User: What chemical problem does this site on the Bacillota UPF0291 protein BN818_00916 pose for an antibody?

Reply: Its largely helical surface mixes greasy side chains with lysines and arginine, so a binder must cover hydrophobic patches while accommodating positive charge. Every structure and outcome here is a model's prediction, with no binding measured.

User: Here is the target: MEKEKINRINELAKKKKSQGLTEAEQAEQNRLRQEYISEFKASLTGQLDNMVIEKPDGTKINVKNLKKKNN

And the starting Fv, numbered sequentially along each chain: VH: EVQLVESGGGLVQPGRSLRLSCAASGFTFSYDLMHWVRQAPGKGLEWVSGIFSDGSLKGYADSVKGRFTISRDNAKNSLYLQMNSLRAEDTALYYCAKITLGDYPNLGGMDVWGQGTMVTVSS VL: DIQMTQSPSSVSASVGDRVTITCRATQGIGYYFAWYQQKPGKAPKLLIYAAYLLQSGVPSRFSGSGSGTDFTLTISSLQPEDFATYYCQQAARFPFTFGGGTKVEIK

Co-folded model of the target and the binder:
């Protein structure tokens, strides 16, 4: 999960406690939370190793190969 | 208010079994990822086992795999560790701990711990 | 399995000192990383979660940084209550693993 999404989740959680959320913000919080939990569960099982990253130049790299080559 | 209380520790002989319990209160137990972490006297922390909120995913340290079984009963707000074929190296203080899967992205930080239950495996 | 190498194993410091503790993972773990403080006879206490976020109730002199494989805990001005053992932990993949600990002692 990217730092920007982590920061946004924290931002929404703080706003919820102090001010409450709009309907749009609550929908955003629900989506980000579901994404966070899904990614966390996949990470725990090693399923992220089968993920493919597309670089800006269009090439595709399996995350598992990055870990082995960069060591 | 949020509380985890371990029980079931004691002195046992090698090869015997114990069942540890952790009673949870003050939060919605069924939403959180639960863990057992142990600490041998004078040693560091060792993760033993973890179980996802719905019980669908379990993990074990290599040192206990095949001998220990983690389970949870969400209706009773309880976490369990069945420890079979106990060895002297299993001697430790066993903590129950939780990871909150709430509005904040905890990312695996164990934010609540019990005070531990002591397991001693000795002849 | 992901191994966590924590250094130093101990540090002798005075009140007011800046203390830095490092932890290295054998594989990239993103932000699935936490720091804990433990005092004798007590359960561990979460200090930093998500590598850089301060747990509620933890003094601002504690800070965390890093991502991927290299992580740092900094105590900007050591206080008497900070003499304790500190542990890092990865939570990216089962089995979760802790660093070996860093004991911060009075000089």

What happens with heavy proline 105 to leucine and light phenylalanine 94 to alanine?

Reply: The pair outperforms the start in silico and becomes the parent sequence. In CDR-H3, Leu105 keeps proline's contacts with target Ile9 and Tyr36 and also reaches Arg33. In CDR-L3, Ala94 still meets target Leu44 and gains a backbone hydrogen bond with Ser43. Either mutation could be responsible.

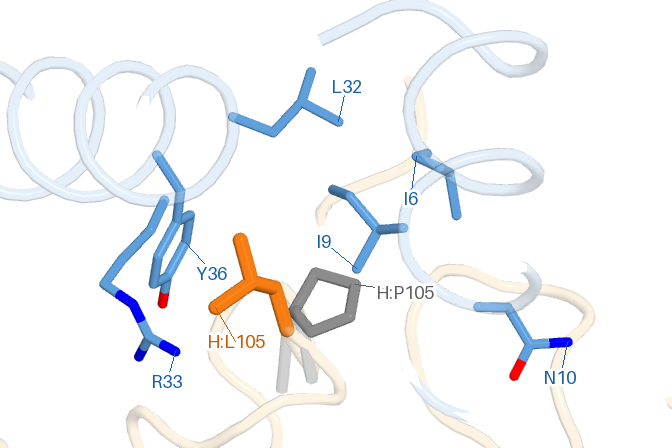
Heavy proline 105 to leucine near target Ile9, Arg33 and Tyr36, with the old side chain gray, the new orange and target residues blue. In every panel, a dashed line is a polar contact in that particular model; some don't hold up in repeat predictions, and the text doesn't count them.

User: And heavy leucine 107 to tyrosine?

Reply: It is predicted to diminish binding, so leucine stays. Tyrosine retains target Ile6 and Tyr36 and adds Met1, so lost contacts are not the explanation. Its hydroxyl may suit these hydrophobic surroundings poorly.

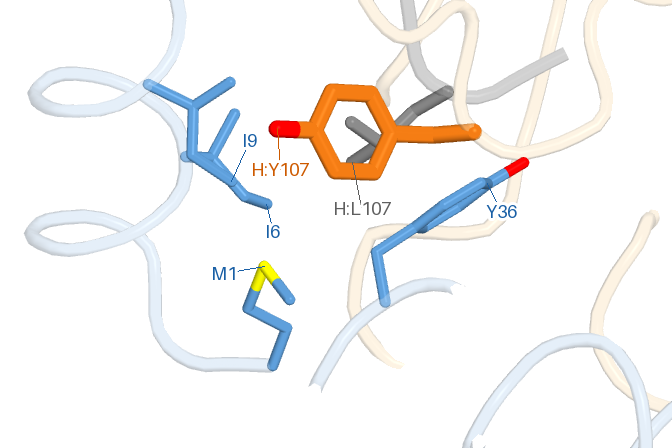
Heavy leucine 107 to tyrosine beside target Met1, Ile6, Ile9 and Tyr36.

User: What about heavy leucine 33 to arginine, in CDR-H1?

Reply: This step is inferior by the score and is dropped. Arginine keeps target Phe40 and reaches Tyr36, but heavy Leu101 loses its backbone hydrogen bond to target Arg33. A long, charged side chain may disturb the neighboring loop.

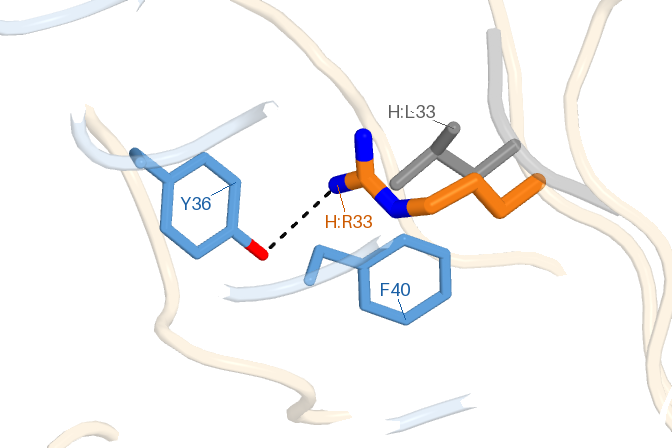
Heavy leucine 33 to arginine beside target Tyr36 and Phe40.

User: Suppose we take heavy leucine 33 to serine, light tyrosine 49 to threonine and light glutamine 55 to glutamate.

Reply: Together they outperform the parent sequence in silico and carry forward. Ser33 still touches target Phe40, now joined there by heavy Ile99 and Leu101. Light framework position 49 gives up a glancing contact with target Asn10, while light 55 has no steady contact either way. Serine may make room around Phe40, though its contribution is not isolated.

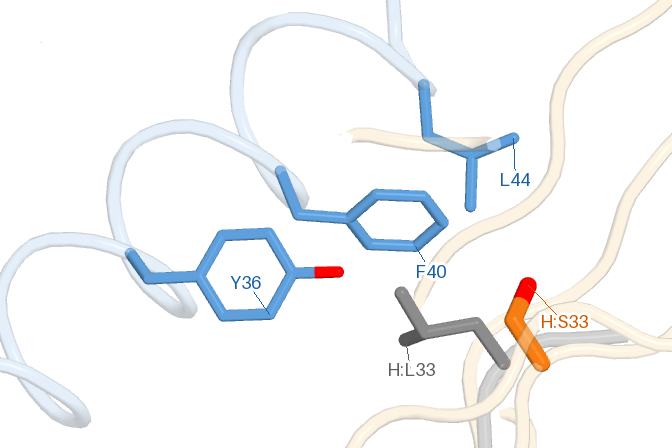
Heavy leucine 33 to serine near target Tyr36, Phe40 and Leu44.

User: How do heavy glycine 59 to isoleucine, heavy leucine 105 to proline and light leucine 53 to tyrosine fare?

Reply: They are predicted to diminish binding sharply, and none is kept. Ile59 settles against target Leu44, and Tyr53 hydrogen-bonds to target Lys14. Proline, however, loses leucine's contact with target Ile6 and a backbone hydrogen bond to Asn10. Lacking an amide hydrogen, it is a plausible culprit, but the other mutations may share the blame.

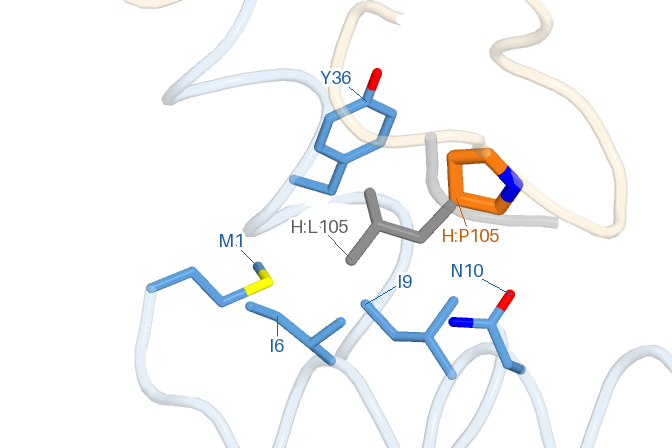
Heavy leucine 105 to proline near target Ile6, Ile9, Asn10 and Tyr36.

User: What of heavy phenylalanine 52 to tryptophan, in CDR-H2?

Reply: Tryptophan underperforms in silico, so phenylalanine remains. The larger ring adds target Leu44 to Ile37, Phe40 and Lys41, but heavy Ser33 loses Phe40 and heavy Leu101 loses Ile37. Its bulk seems to displace its neighbors.

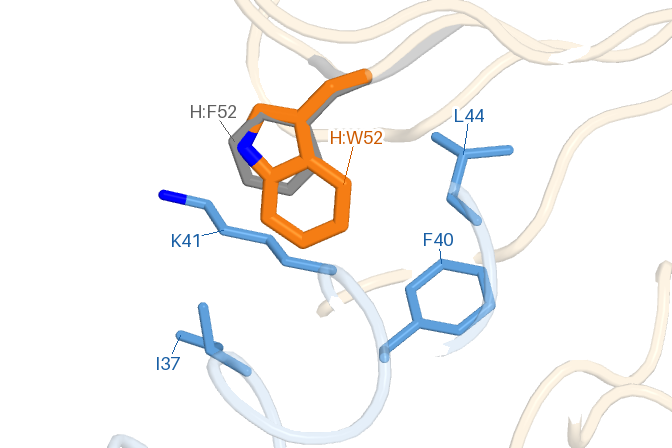
Heavy phenylalanine 52 to tryptophan near target Ile37, Phe40, Lys41 and Leu44, with the old binder laid onto the new pose.

User: And heavy isoleucine 99 to leucine with heavy leucine 101 to asparagine?

Reply: The pair is far inferior by the score and is discarded. In the parent sequence, both residues touch target Phe40, and Leu101 also covers Tyr36 and Ile37. The variant cannot be placed reliably, so its contacts are unknown. A polar amide may be ill suited to that greasy patch.

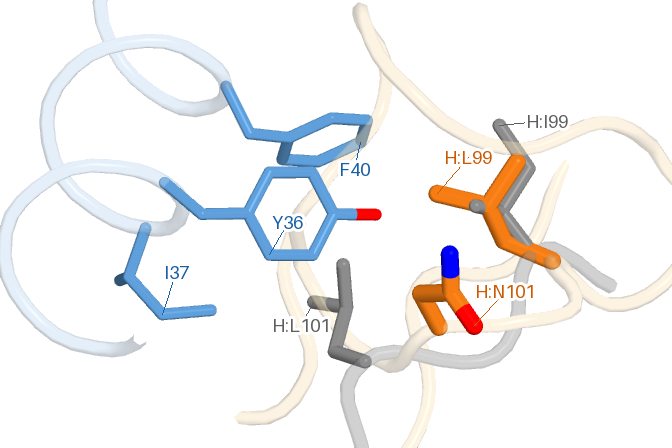
Heavy isoleucine 99 to leucine and leucine 101 to asparagine, laid onto the earlier pose near target Tyr36, Ile37 and Phe40.

User: What about heavy glycine 50 to histidine with heavy leucine 101 to valine?

Reply: This step underperforms in silico, leaving the parent sequence unchanged. His50 gains a hydrogen bond to target Leu44's backbone. Val101 merely grazes target Arg33, losing leucine's hydrogen bond there and its contacts with Tyr36, Ile37 and Phe40. Leucine's reach probably matters, though histidine could also contribute.

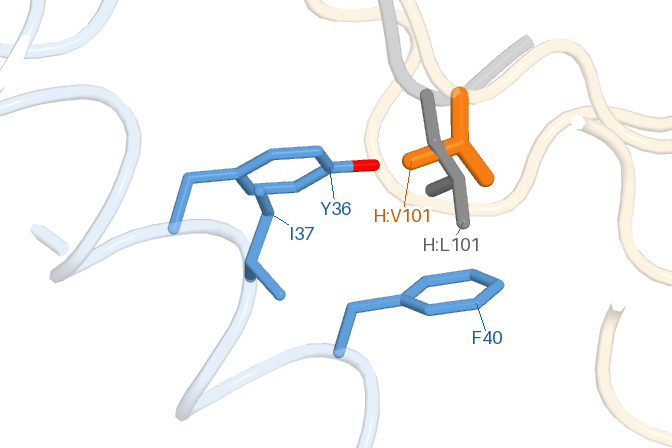
Heavy leucine 101 to valine near target Tyr36, Ile37 and Phe40.

User: And light glutamine 27 to arginine?

Reply: Predicted binding is essentially unchanged, and glutamine stays. Neither side chain makes steady contact with the target from this CDR-L1 position.

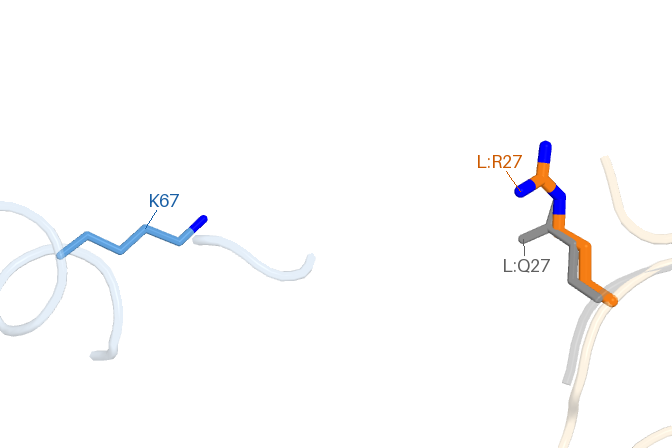
Light glutamine 27 to arginine, shown with target Lys67.

User: How does heavy leucine 107 to phenylalanine do?

Reply: It is predicted to boost binding and enters the parent sequence. The ring keeps target Ile6 and Tyr36 and adds Ile9, while light Tyr32 gains a hydrogen bond to target Met1's backbone. Given tyrosine's result, this spot appears to favor a ring without a hydroxyl.

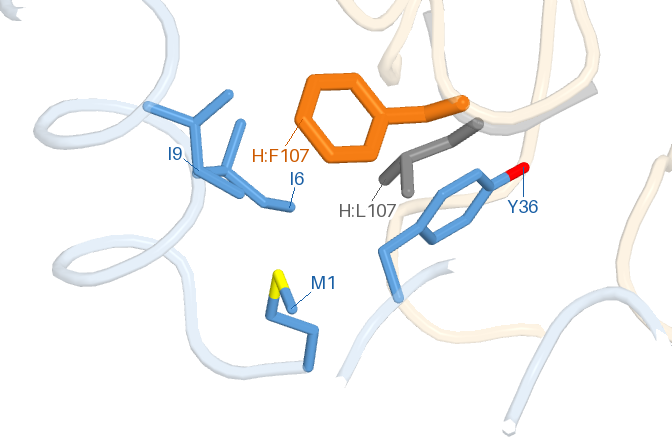
Heavy leucine 107 to phenylalanine beside target Met1, Ile6, Ile9 and Tyr36.

User: What about heavy aspartate 103 to glycine with heavy glycine 108 to lysine?

Reply: By the score they are inferior, and both are dropped. Gly103 forms a backbone hydrogen bond to target Arg33 but forfeits the salt bridge with Lys16. Lys108 adds contacts with target Tyr36, Phe40 and Ser43, while light Tyr32 loses Tyr36. Removing an acid and adding a base may both be costly against this basic surface.

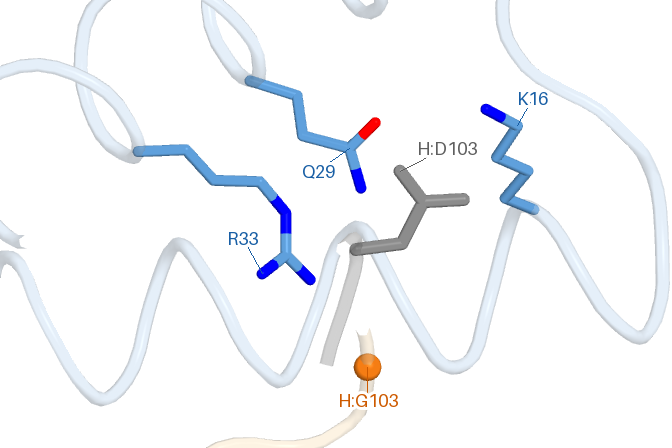
Heavy aspartate 103 to glycine near target Lys16, Gln29 and Arg33.

User: And light tyrosine 31 to histidine?

Reply: The two are about level in silico, so tyrosine is retained. Histidine lies against the same target residues, Lys3 and Ile6, suggesting that either ring serves.

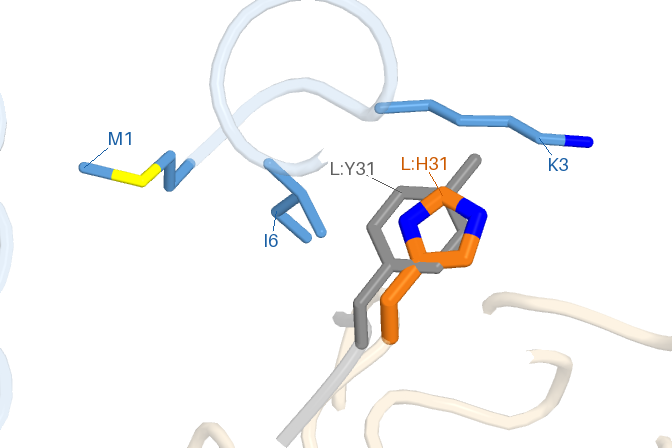
Light tyrosine 31 to histidine beside target Met1, Lys3 and Ile6.

User: What does light tyrosine 52 to aspartate do, in CDR-L2?

Reply: It makes little difference by the score and is not adopted. Tyrosine rests against target Lys3 and Asn7 and hydrogen-bonds to the latter, whereas aspartate forms a salt bridge with Lys3. The trade appears roughly even.

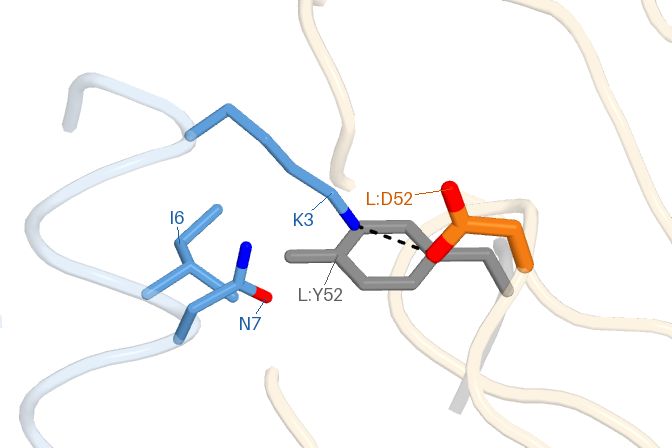
Light tyrosine 52 to aspartate near target Lys3, Ile6 and Asn7.

User: How about heavy phenylalanine 107 to isoleucine with light tyrosine 31 to asparagine?

Reply: Predicted binding diminishes, so the parent sequence stands. Ile107 loses target Ile9, and Asn31 only brushes Lys3 and Ile6. Removing both rings probably leaves this end of the target less well covered, though their shares cannot be separated.

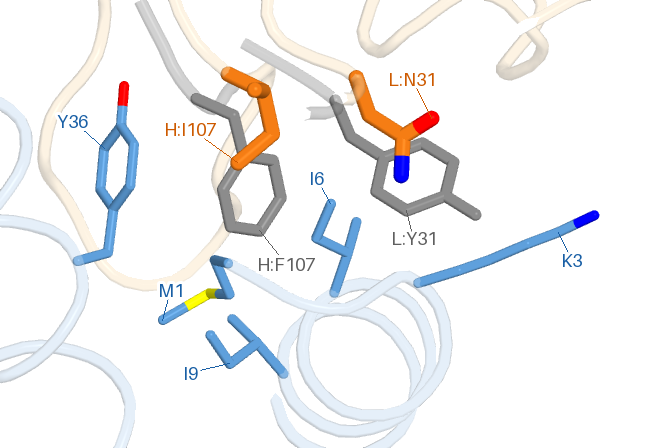
Heavy phenylalanine 107 to isoleucine and light tyrosine 31 to asparagine near target Lys3, Ile6, Ile9 and Tyr36.

User: And heavy tyrosine 104 to serine with heavy asparagine 106 to threonine?

Reply: The pair is superior by the score and is kept. Position 104 only skims the target around Ala13, before and after, and 106 has no steady contact in either form. Light Leu53 gains target Asn10 and light Phe96 gains Phe40, hinting at an indirect adjustment, but the contacts offer no clear explanation.

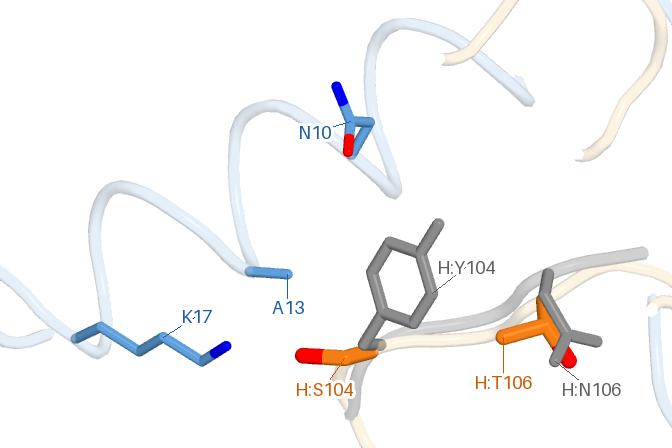
Heavy tyrosine 104 to serine and asparagine 106 to threonine near target Asn10, Ala13 and Lys17.

User: Which design is best overall?

Reply: That one, which far outperforms the start in silico and has a confidently predicted interface. It carries heavy Ser33, Ser104, Leu105, Thr106 and Phe107, with light Thr49, Glu55 and Ala94.

Its sequence is: VH: EVQLVESGGGLVQPGRSLRLSCAASGFTFSYDSMHWVRQAPGKGLEWVSGIFSDGSLKGYADSVKGRFTISRDNAKNSLYLQMNSLRAEDTALYYCAKITLGDSLTFGGMDVWGQGTMVTVSS VL: DIQMTQSPSSVSASVGDRVTITCRATQGIGYYFAWYQQKPGKAPKLLITAAYLLESGVPSRFSGSGSGTDFTLTISSLQPEDFATYYCQQAARAPFTFGGGTKVEIK

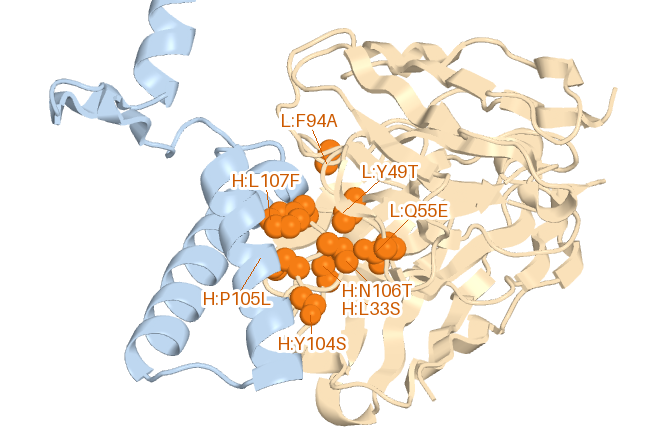
The final complex, with the target pale blue, the binder pale orange and side chains that differ from the start as orange spheres.

User: What does this target want from a binder?

Reply: The predictions favor hydrophobic cover for two patches. Target Ile6, Ile9 and Tyr36 take heavy Phe107, the clearest single gain, alongside heavy Leu105 and a ring at light 31. Target Phe40 and its neighbors take heavy Phe52, Ile99 and Leu101 and light Phe96, with small residues at heavy 33 and light 94, although those two are tested only in combinations. At the rim, an acid at heavy 103 pairs with target Lys16, and light 52 accepts tyrosine or aspartate.

On the heavy chain, they disfavor arginine at 33, tryptophan at 52 and tyrosine at 107. Less certainly, they argue against proline at 105, a shorter or polar residue at 101, and added positive charge in CDR-H3. Extra contacts alone do not ensure better predicted binding, especially when they cost a neighbor its own.